The target is a 3'-5' exoribonuclease Rv2179c-like domain-containing protein.

Target sequence: MSDDNTMDSVMIDLETMATGPNAGVIQVGAIPFNSRTGLVKPDLFEVDVDLHSALMLGGEVDASTVQFWRDLGGLQPKRPPKAMRSALTDLARWLGKYPDLKRVWAQGPSFDVAILEGYYRRAGIPIPWGYSMPRDTRTVYDLAKERGWSKPEGTQAVHTSLEDCRRQIICLMSALNVLRGNPEGEPKIG

Starting minibinder sequence: MKEELKEMIKKVLENPELRQEMYEFFKENLEKIKELSQEDIEEVKEELSEEFGLSLKEIKEVLVGLMIRGYIVFGFDFDDVAKIMLLIINIFS

Co-folded model of the target and the binder:
Amino acid sequence: MSDDNTMDSVMIDLETMATGPNAGVIQVGAIPFNSRTGLVKPDLFEVDVDLHSALMLGGEVDASTVQFWRDLGGLQPKRPPKAMRSALTDLARWLGKYPDLKRVWAQGPSFDVAILEGYYRRAGIPIPWGYSMPRDTRTVYDLAKERGWSKPEGTQAVHTSLEDCRRQIICLMSALNVLRGNPEGEPKIG
Amino acid sequence: MKEELKEMIKKVLENPELRQEMYEFFKENLEKIKELSQEDIEEVKEELSEEFGLSLKEIKEVLVGLMIRGYIVFGFDFDDVAKIMLLIINIFS
């Protein structure tokens, strides 16, 4: 059994029309990866969501987020949007391709993961991960910063779900390498 | 403008295929709608909510959804769509 080839982790990133727990969703991105090696398989997930369908499932839009997208010059979908229910079932089916999945990562899972879990519940679709699987990249960053880590250049958000997933994996793996590079970590007393 | 606003929203709530007409109405009348008194706005909100049995949040969600779909599917200008959505959110907040 080779841990080097298992996709034990997925990174999830959403693009939304609000900042609260019921935010309307316009894009979902997910990338499976090996959290030991950083290996990524070419089977990537990204879907554009029909906002109206998300709103009908209890999603919300706030003025500050409308202004954010207006200041950026728009929010062009990459592909024809799908209904929110279809996006949820597609993500669940895609995740089912990775039977060794143990962790669902986000940069702030109290936002991205919690929002998705809310949609799964309101749609009556089983949440496709275990309750203990969510992980926060920011906690790893904080620990790595204590050891001198900083985010790599070129990893700022670009506000598209799949590319932001990619950038978040780069940051996470960089931080994990710092933490793993000093496995003893014990201070010398003297 | 109060009656025109109320009638436009009624039309599109009954007939979402009229989103192009809604878009043009709001685009042409944005400033006049902003100038309506609070009393006029409250009257429009109350009458629409009562007639359709919808909450203000539900009306907002339908109207906002029609405008973003107008941008994505029907080629409405995004800056105009955003201005209209901001106005709708402000009215129905």
């Amino acid at each position: 059994m080779s841990d080097d080839n298992t996709m034990d982790s997925v990174m999830i990133d959403l693009e939304t029309m609000a900042t609260g727990p019921n935010a309307g969703v316009i894009q979902v991105g997910a990338i499976p990866f090996n959290s030991r090696t950083g290996l990524v398989k070419p089977d990537l997930f990204e879907v554009d969501v029909d906002l109206h369908s998300a709103l009908m499932l209890g999603g919300e839009v706030d003025a500050s987020t409308v202004q954010f997208w207006r200041d950026l010059g728009g929010l062009q979908p990459k592909r024809p949007p799908k209904a929110m229910r279809s996006a949820l079932t597609d993500l669940a089916r895609w995740l089912g391709k990775y039977p060794d999945l143990k962790r669902v990562w986000a940069q702030g899972p109290s936002f991205d993961v919690a929002i998705l879990e809310g949609y799964y519940r309101r749609a009556g679709i089983p949440i496709p991960w275990g309750y203990s699987m969510p992980r926060d990249t920011r906690t790893v960053y904080d620990l790595a910063k204590e050891r001198g880590w900083s985010k790599p250049e070129g990893t700022q958000a670009v506000h598209t779900s799949l590319e932001d997933c990619r950038r978040q994996i780069i940051c996470l793996m960089s931080a994990l390498n710092v933490l793993r590079g000093n496995p003893e970590g014990e201070p010398k007393i003297g | 403008m109060k009656e025109e606003l109320k009638e436009m929203i009624k039309k599109v709530l009954e007939n979402p295929e009229l989103r192009q007409e809604m878009y043009e109405f709001f685009k042409e009348n944005l400033e006049k709608i902003k100038e309506l008194s609070q009393e006029d706005i409250e009257e429009v909100k109350e009458e629409l909510s009562e007639e359709f049995g919808l909450s203000l949040k539900e009306i907002k969600e339908v109207l906002v959804g029609l405008m973003i779909r107008g941008y994505i599917v029907f080629g409405f200008d995004f800056d105009d769509v955003a201005k209209i959505m901001l106005l709708i959110i402000n009215i129905f907040s």

All structures and effects on binding described here are computed predictions, not measurements.

Trial 1 makes the edit D79P in binder helix 5, where Asp79 forms a salt bridge with target Arg70. The predicted effect is negative, so the starting design remains the current lead. The variant cannot be placed reliably on the target. Proline removes both the charge and a backbone NH, and either loss could matter.

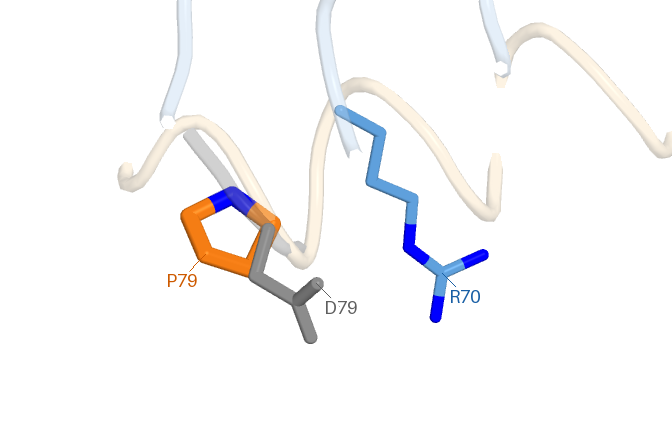
D79P beside target Arg70, with the old side chain in gray, the new one in orange and target residues in blue. These views use one predicted model apiece and draw its polar contacts as dashes; the text follows the consensus of the predictions, so the two can differ.

Trial 2 is R69W, in binder helix 4. Arg69 pairs with target Asp50 and rests against target His52. The variant scores below the current lead and is dropped. Its binding geometry is uncertain, but a neutral indole cannot replace the salt bridge, which may explain the loss.

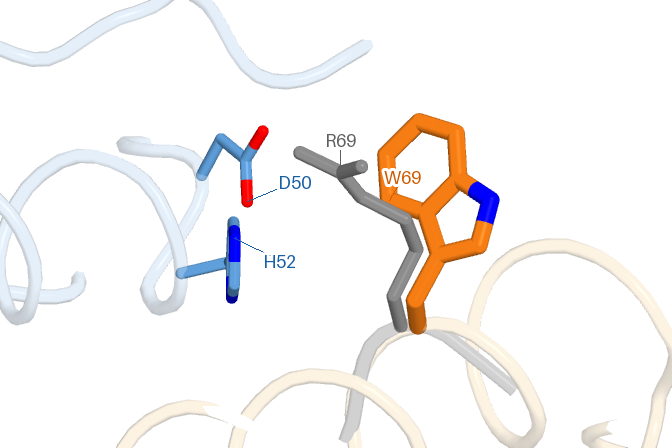
R69W with target Asp50 and His52.

Trial 3, F78L, changes a helix 5 phenylalanine that lies against target Trp69, Arg70, Gly74 and Leu75. Predicted binding is weaker, and Phe78 stays. No dependable arrangement of the complex emerges. Leucine is still hydrophobic, but probably covers this patch less well than a broad, flat ring.

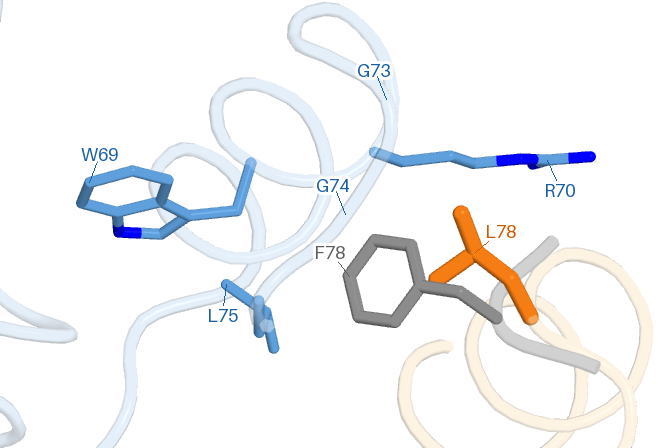
F78L among target Trp69, Arg70, Gly73, Gly74 and Leu75.

Trial 4 tests I89S near the binder's C-terminus, where Ile89 touches target Ala63. It comes out far behind in the prediction and is discarded. The new contacts are unresolved, though a small, polar serine would be a poor substitute in a nonpolar contact.

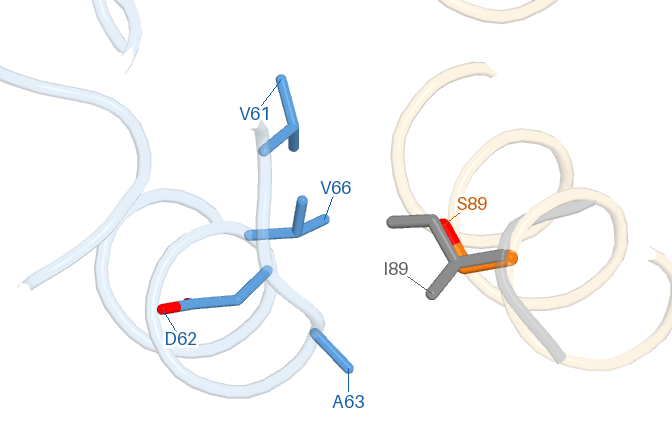
I89S overlaid on the earlier design's pose, with target Val61, Asp62, Ala63 and Val66.

In trial 5, L86P replaces a leucine that meets Ala63 and Val66 on a target helix. The edit is predicted to destabilize the complex severely, and the current lead stands. The binder has no clear placement. Proline likely disrupts binder helix 5 as well as removing the leucine's packing.

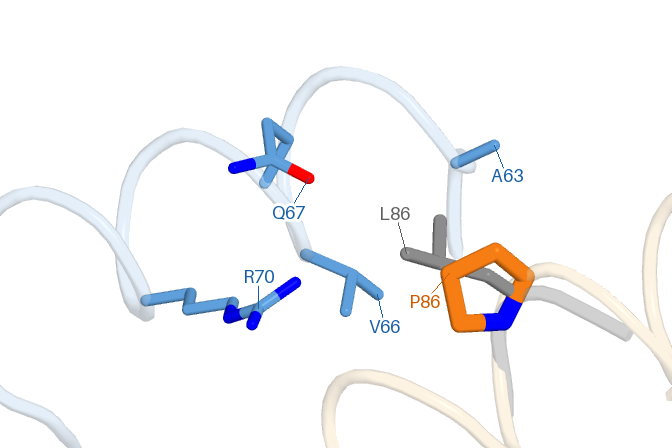
L86P facing target Ala63, Val66, Gln67 and Arg70.

Trial 6, R69V, returns to the binder arginine that contacts target Asp50 and His52. The predicted effect is negative, so Arg69 is kept. No trustworthy contacts can be read from the model. Both a large and a small hydrophobic replacement fall short, which suggests that the charge pair matters more than bulk.

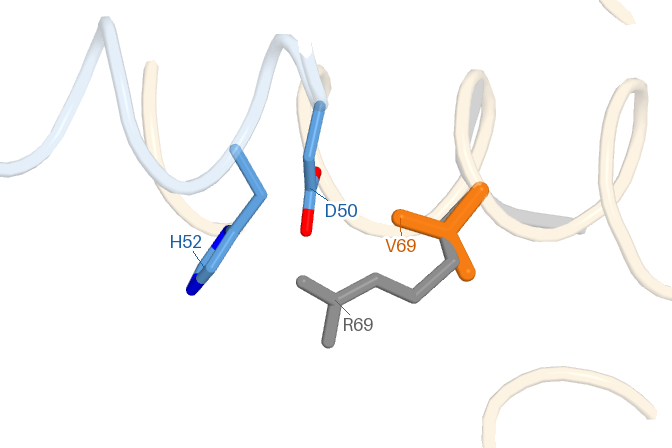
R69V with target Asp50 and His52.

Trial 7 applies I89A to the isoleucine next to target Ala63. The variant scores far below the current lead and is set aside. Its position on the target is uncertain. Since nonpolar alanine suffers as serine does, lost side-chain volume is the likelier common cause.

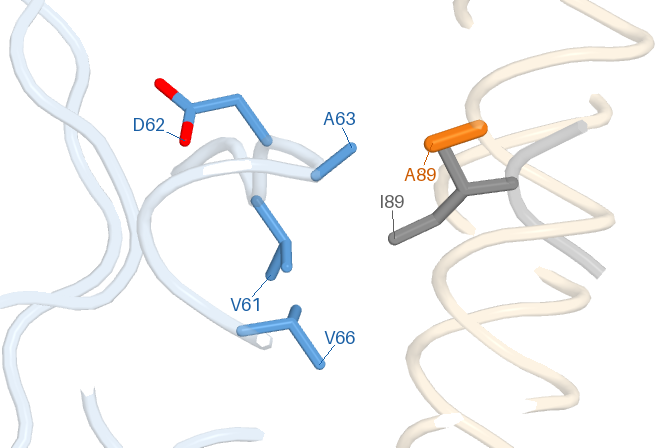
I89A near target Val61, Asp62, Ala63 and Val66.

Trial 8 is E61D, in helix 4, where binder Glu61 only grazes target His52, Leu55 and Gly59. Predicted binding is much stronger, and this variant becomes the current lead. Asp61 settles against target Leu55. Binder Lys57 leaves target Glu60 and hydrogen bonds to the backbone of target Leu55 and Gly59, while binder Val64 loses touch with target Val61. The charge is unchanged, so the gain may come from a shorter side chain letting the helix seat better.

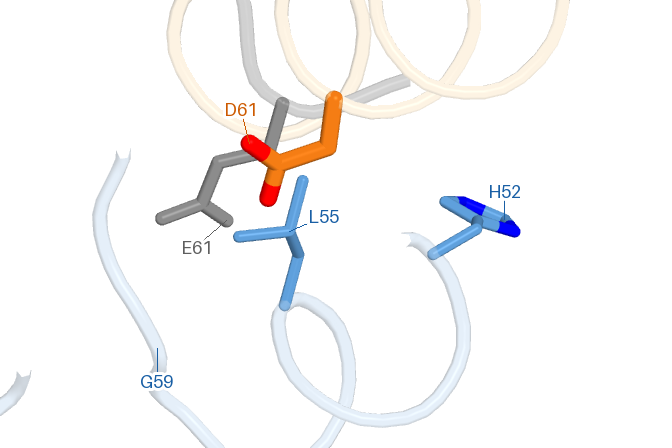
E61D with target His52, Leu55 and Gly59.

Trial 9 repeats I89A with Asp61 in place, where binder Ile89 now touches target Val61 as well as Ala63. The predicted effect is strongly negative, and Ile89 is retained. The model finds no convincing way to dock the variant. The improvement in helix 4 apparently cannot make up for lost packing in helix 5.

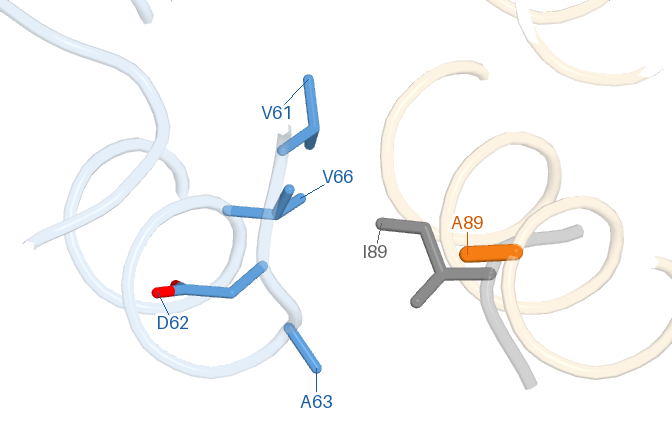
I89A with target Val61, Asp62, Ala63 and Val66.

Trial 10, L86I, swaps the leucine on target Ala63 and Val66 for its isomer. It comes out ahead in the prediction and joins E61D in the current lead. Ile86 keeps both partners and adds target Gln67. Elsewhere, binder Lys60 forms a salt bridge with target Glu60, and binder Val64 regains target Val61. Branching closer to the backbone may fit this face of the target helix more snugly.

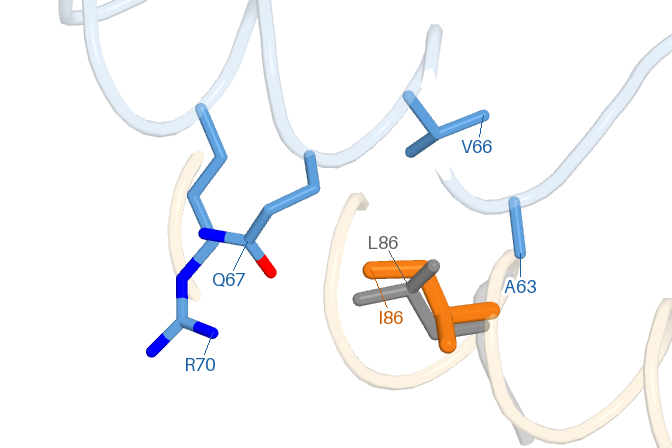
L86I facing target Ala63, Val66, Gln67 and Arg70.

Trial 11 introduces I68Y in helix 4, where Ile68 contacts target Leu51 and Leu75. The edit is predicted to stabilize the complex and is carried forward. Tyr68 keeps target Leu51 and reaches target Met17 and Ile26 instead of Leu75. Binder Ile72 and Val73 pick up target Pro77 and Pro81, respectively, and binder Phe78 trades target Leu75 for Gly73. The salt bridge from binder Lys60 disappears. The longer aromatic side chain plausibly fills a hydrophobic patch that isoleucine only partly reaches.

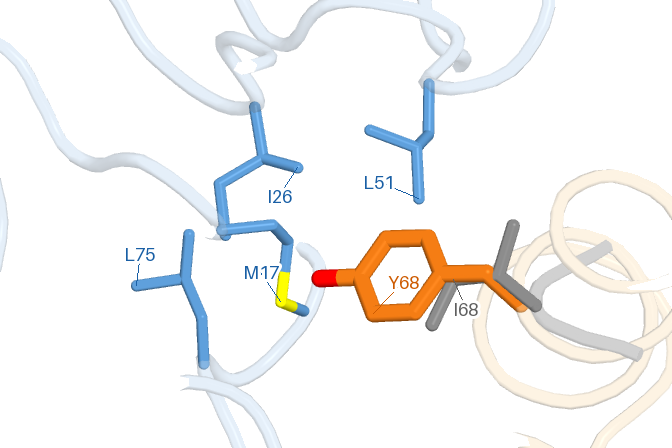
I68Y among target Met17, Ile26, Leu51 and Leu75.

Trial 12, D61H, alters the binder aspartate resting on target Leu55. Predicted binding is essentially unchanged, so the current lead keeps Asp61. His61 also leans on target Leu55, although binder Lys57 loses its hydrogen bond to the backbone of target Gly59. Negative charge seems unnecessary here. Aspartate and histidine both carry their functional group closer to the backbone than glutamate does, which may be what counts.

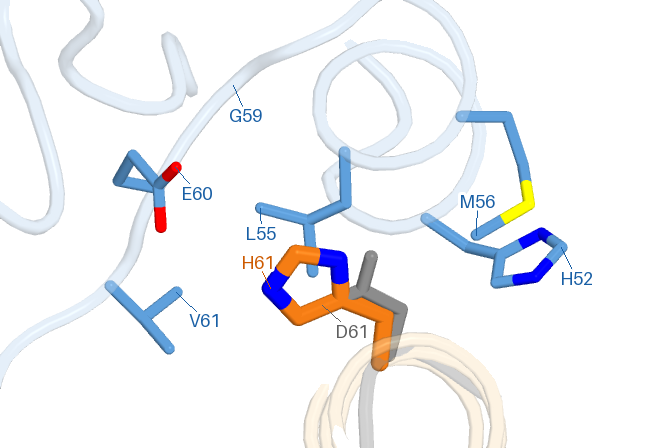
D61H with target His52, Leu55, Met56, Gly59, Glu60 and Val61.

In trial 13, I89L replaces the isoleucine against target Val61 and Ala63. The variant scores about level with the current lead and is not adopted. Leu89 touches the same residues. Taken with the serine and alanine results, this suggests that the position needs hydrophobic bulk but tolerates either branching pattern.

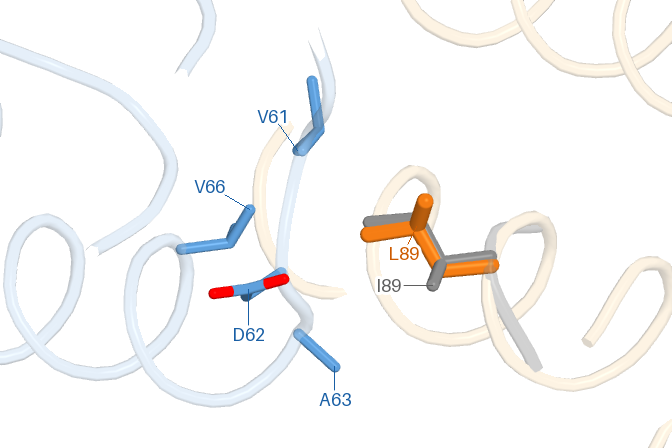
I89L near target Val61, Asp62, Ala63 and Val66.

Trial 14 is K83E, in helix 5, where Lys83 lies against target Arg70, positive charge beside positive charge. The predicted effect is neutral, and Lys83 stays. Glu83 keeps the contact and forms a salt bridge with that arginine, while binder Tyr71 gains a contact with target Gly74. These favorable-looking changes do not explain the flat result. Possibly the arginine is already well served by binder Asp79.

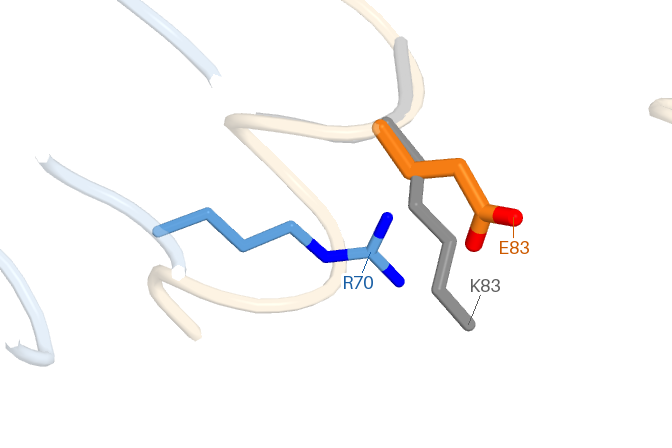
K83E beside target Arg70.

Trial 15, V73P, changes a helix 4 valine that touches target Pro81. Predicted binding is far weaker, leaving the current lead as it is. The variant's contacts cannot be assigned with confidence. Proline may distort the helix backbone, so the result need not reflect the value of the valine contact itself.

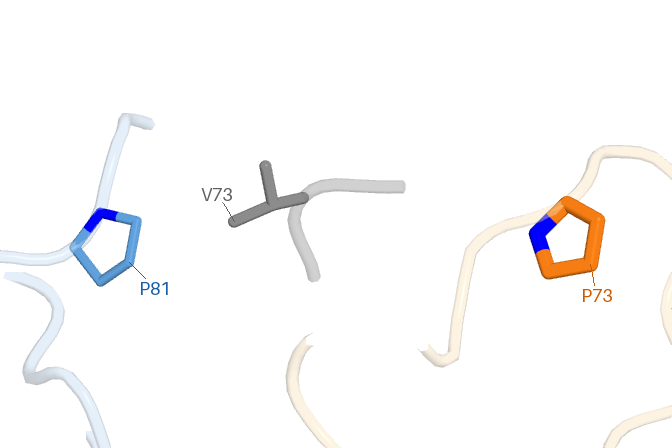
V73P overlaid on the earlier design's pose, with target Pro81.

Trial 16 applies Y68D to the tyrosine lying on target Met17, Ile26 and Leu51. The variant comes out far behind in the prediction and is dropped. No reliable binding mode is found. Aspartate removes the ring and would put a charge against nonpolar side chains, probably at a high cost in shedding its water.

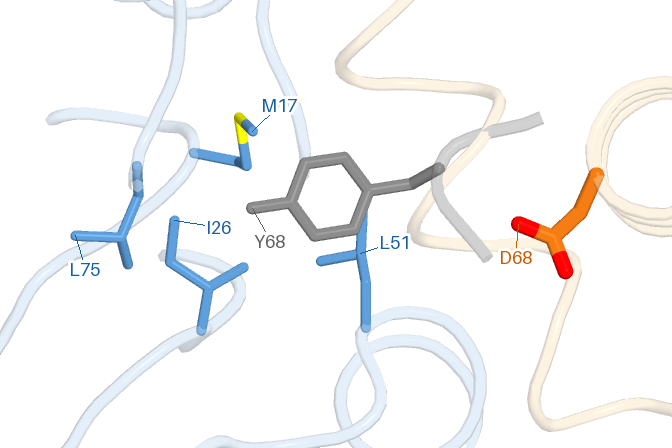
Y68D overlaid on the earlier design's pose, with target Met17, Ile26, Leu51 and Leu75.

The best design in the series is E61D+L86I+I68Y. It scores far above the starting design in the prediction, and its interface is modelled with confidence.

Final sequence: MKEELKEMIKKVLENPELRQEMYEFFKENLEKIKELSQEDIEEVKEELSEEFGLSLKEIKDVLVGLMYRGYIVFGFDFDDVAKIMILIINIFS

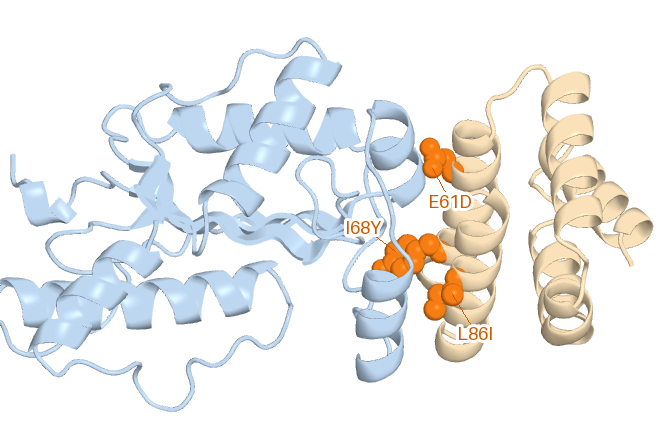
The whole final complex, with the target in pale blue, the binder in pale orange and the side chains changed by E61D+L86I+I68Y as orange spheres.

Against this target, the predictions favor a largely hydrophobic face on binder helices 4 and 5, supported by charge pairs. On helix 4, they prefer tyrosine at position 68, reaching target Met17, Ile26 and Leu51, and arginine at 69, paired with target Asp50. At binder position 61, next to target Leu55, aspartate does much better than glutamate, and histidine serves about as well as aspartate.

On helix 5, they favor an aromatic ring at position 78 against target Trp69 and Arg70, and aspartate over proline at 79, facing that same arginine. Isoleucine is preferred to leucine at binder position 86, along target Ala63, Val66 and Gln67. Either suits position 89, over target Val61 and Ala63. Binder position 83 accepts lysine or glutamate, with no predicted benefit from the extra salt bridge.

The predictions argue against small side chains at binder position 89, aspartate at 68, leucine at 78, hydrophobic replacements for Arg69, and proline at the helical positions 73, 79 and 86.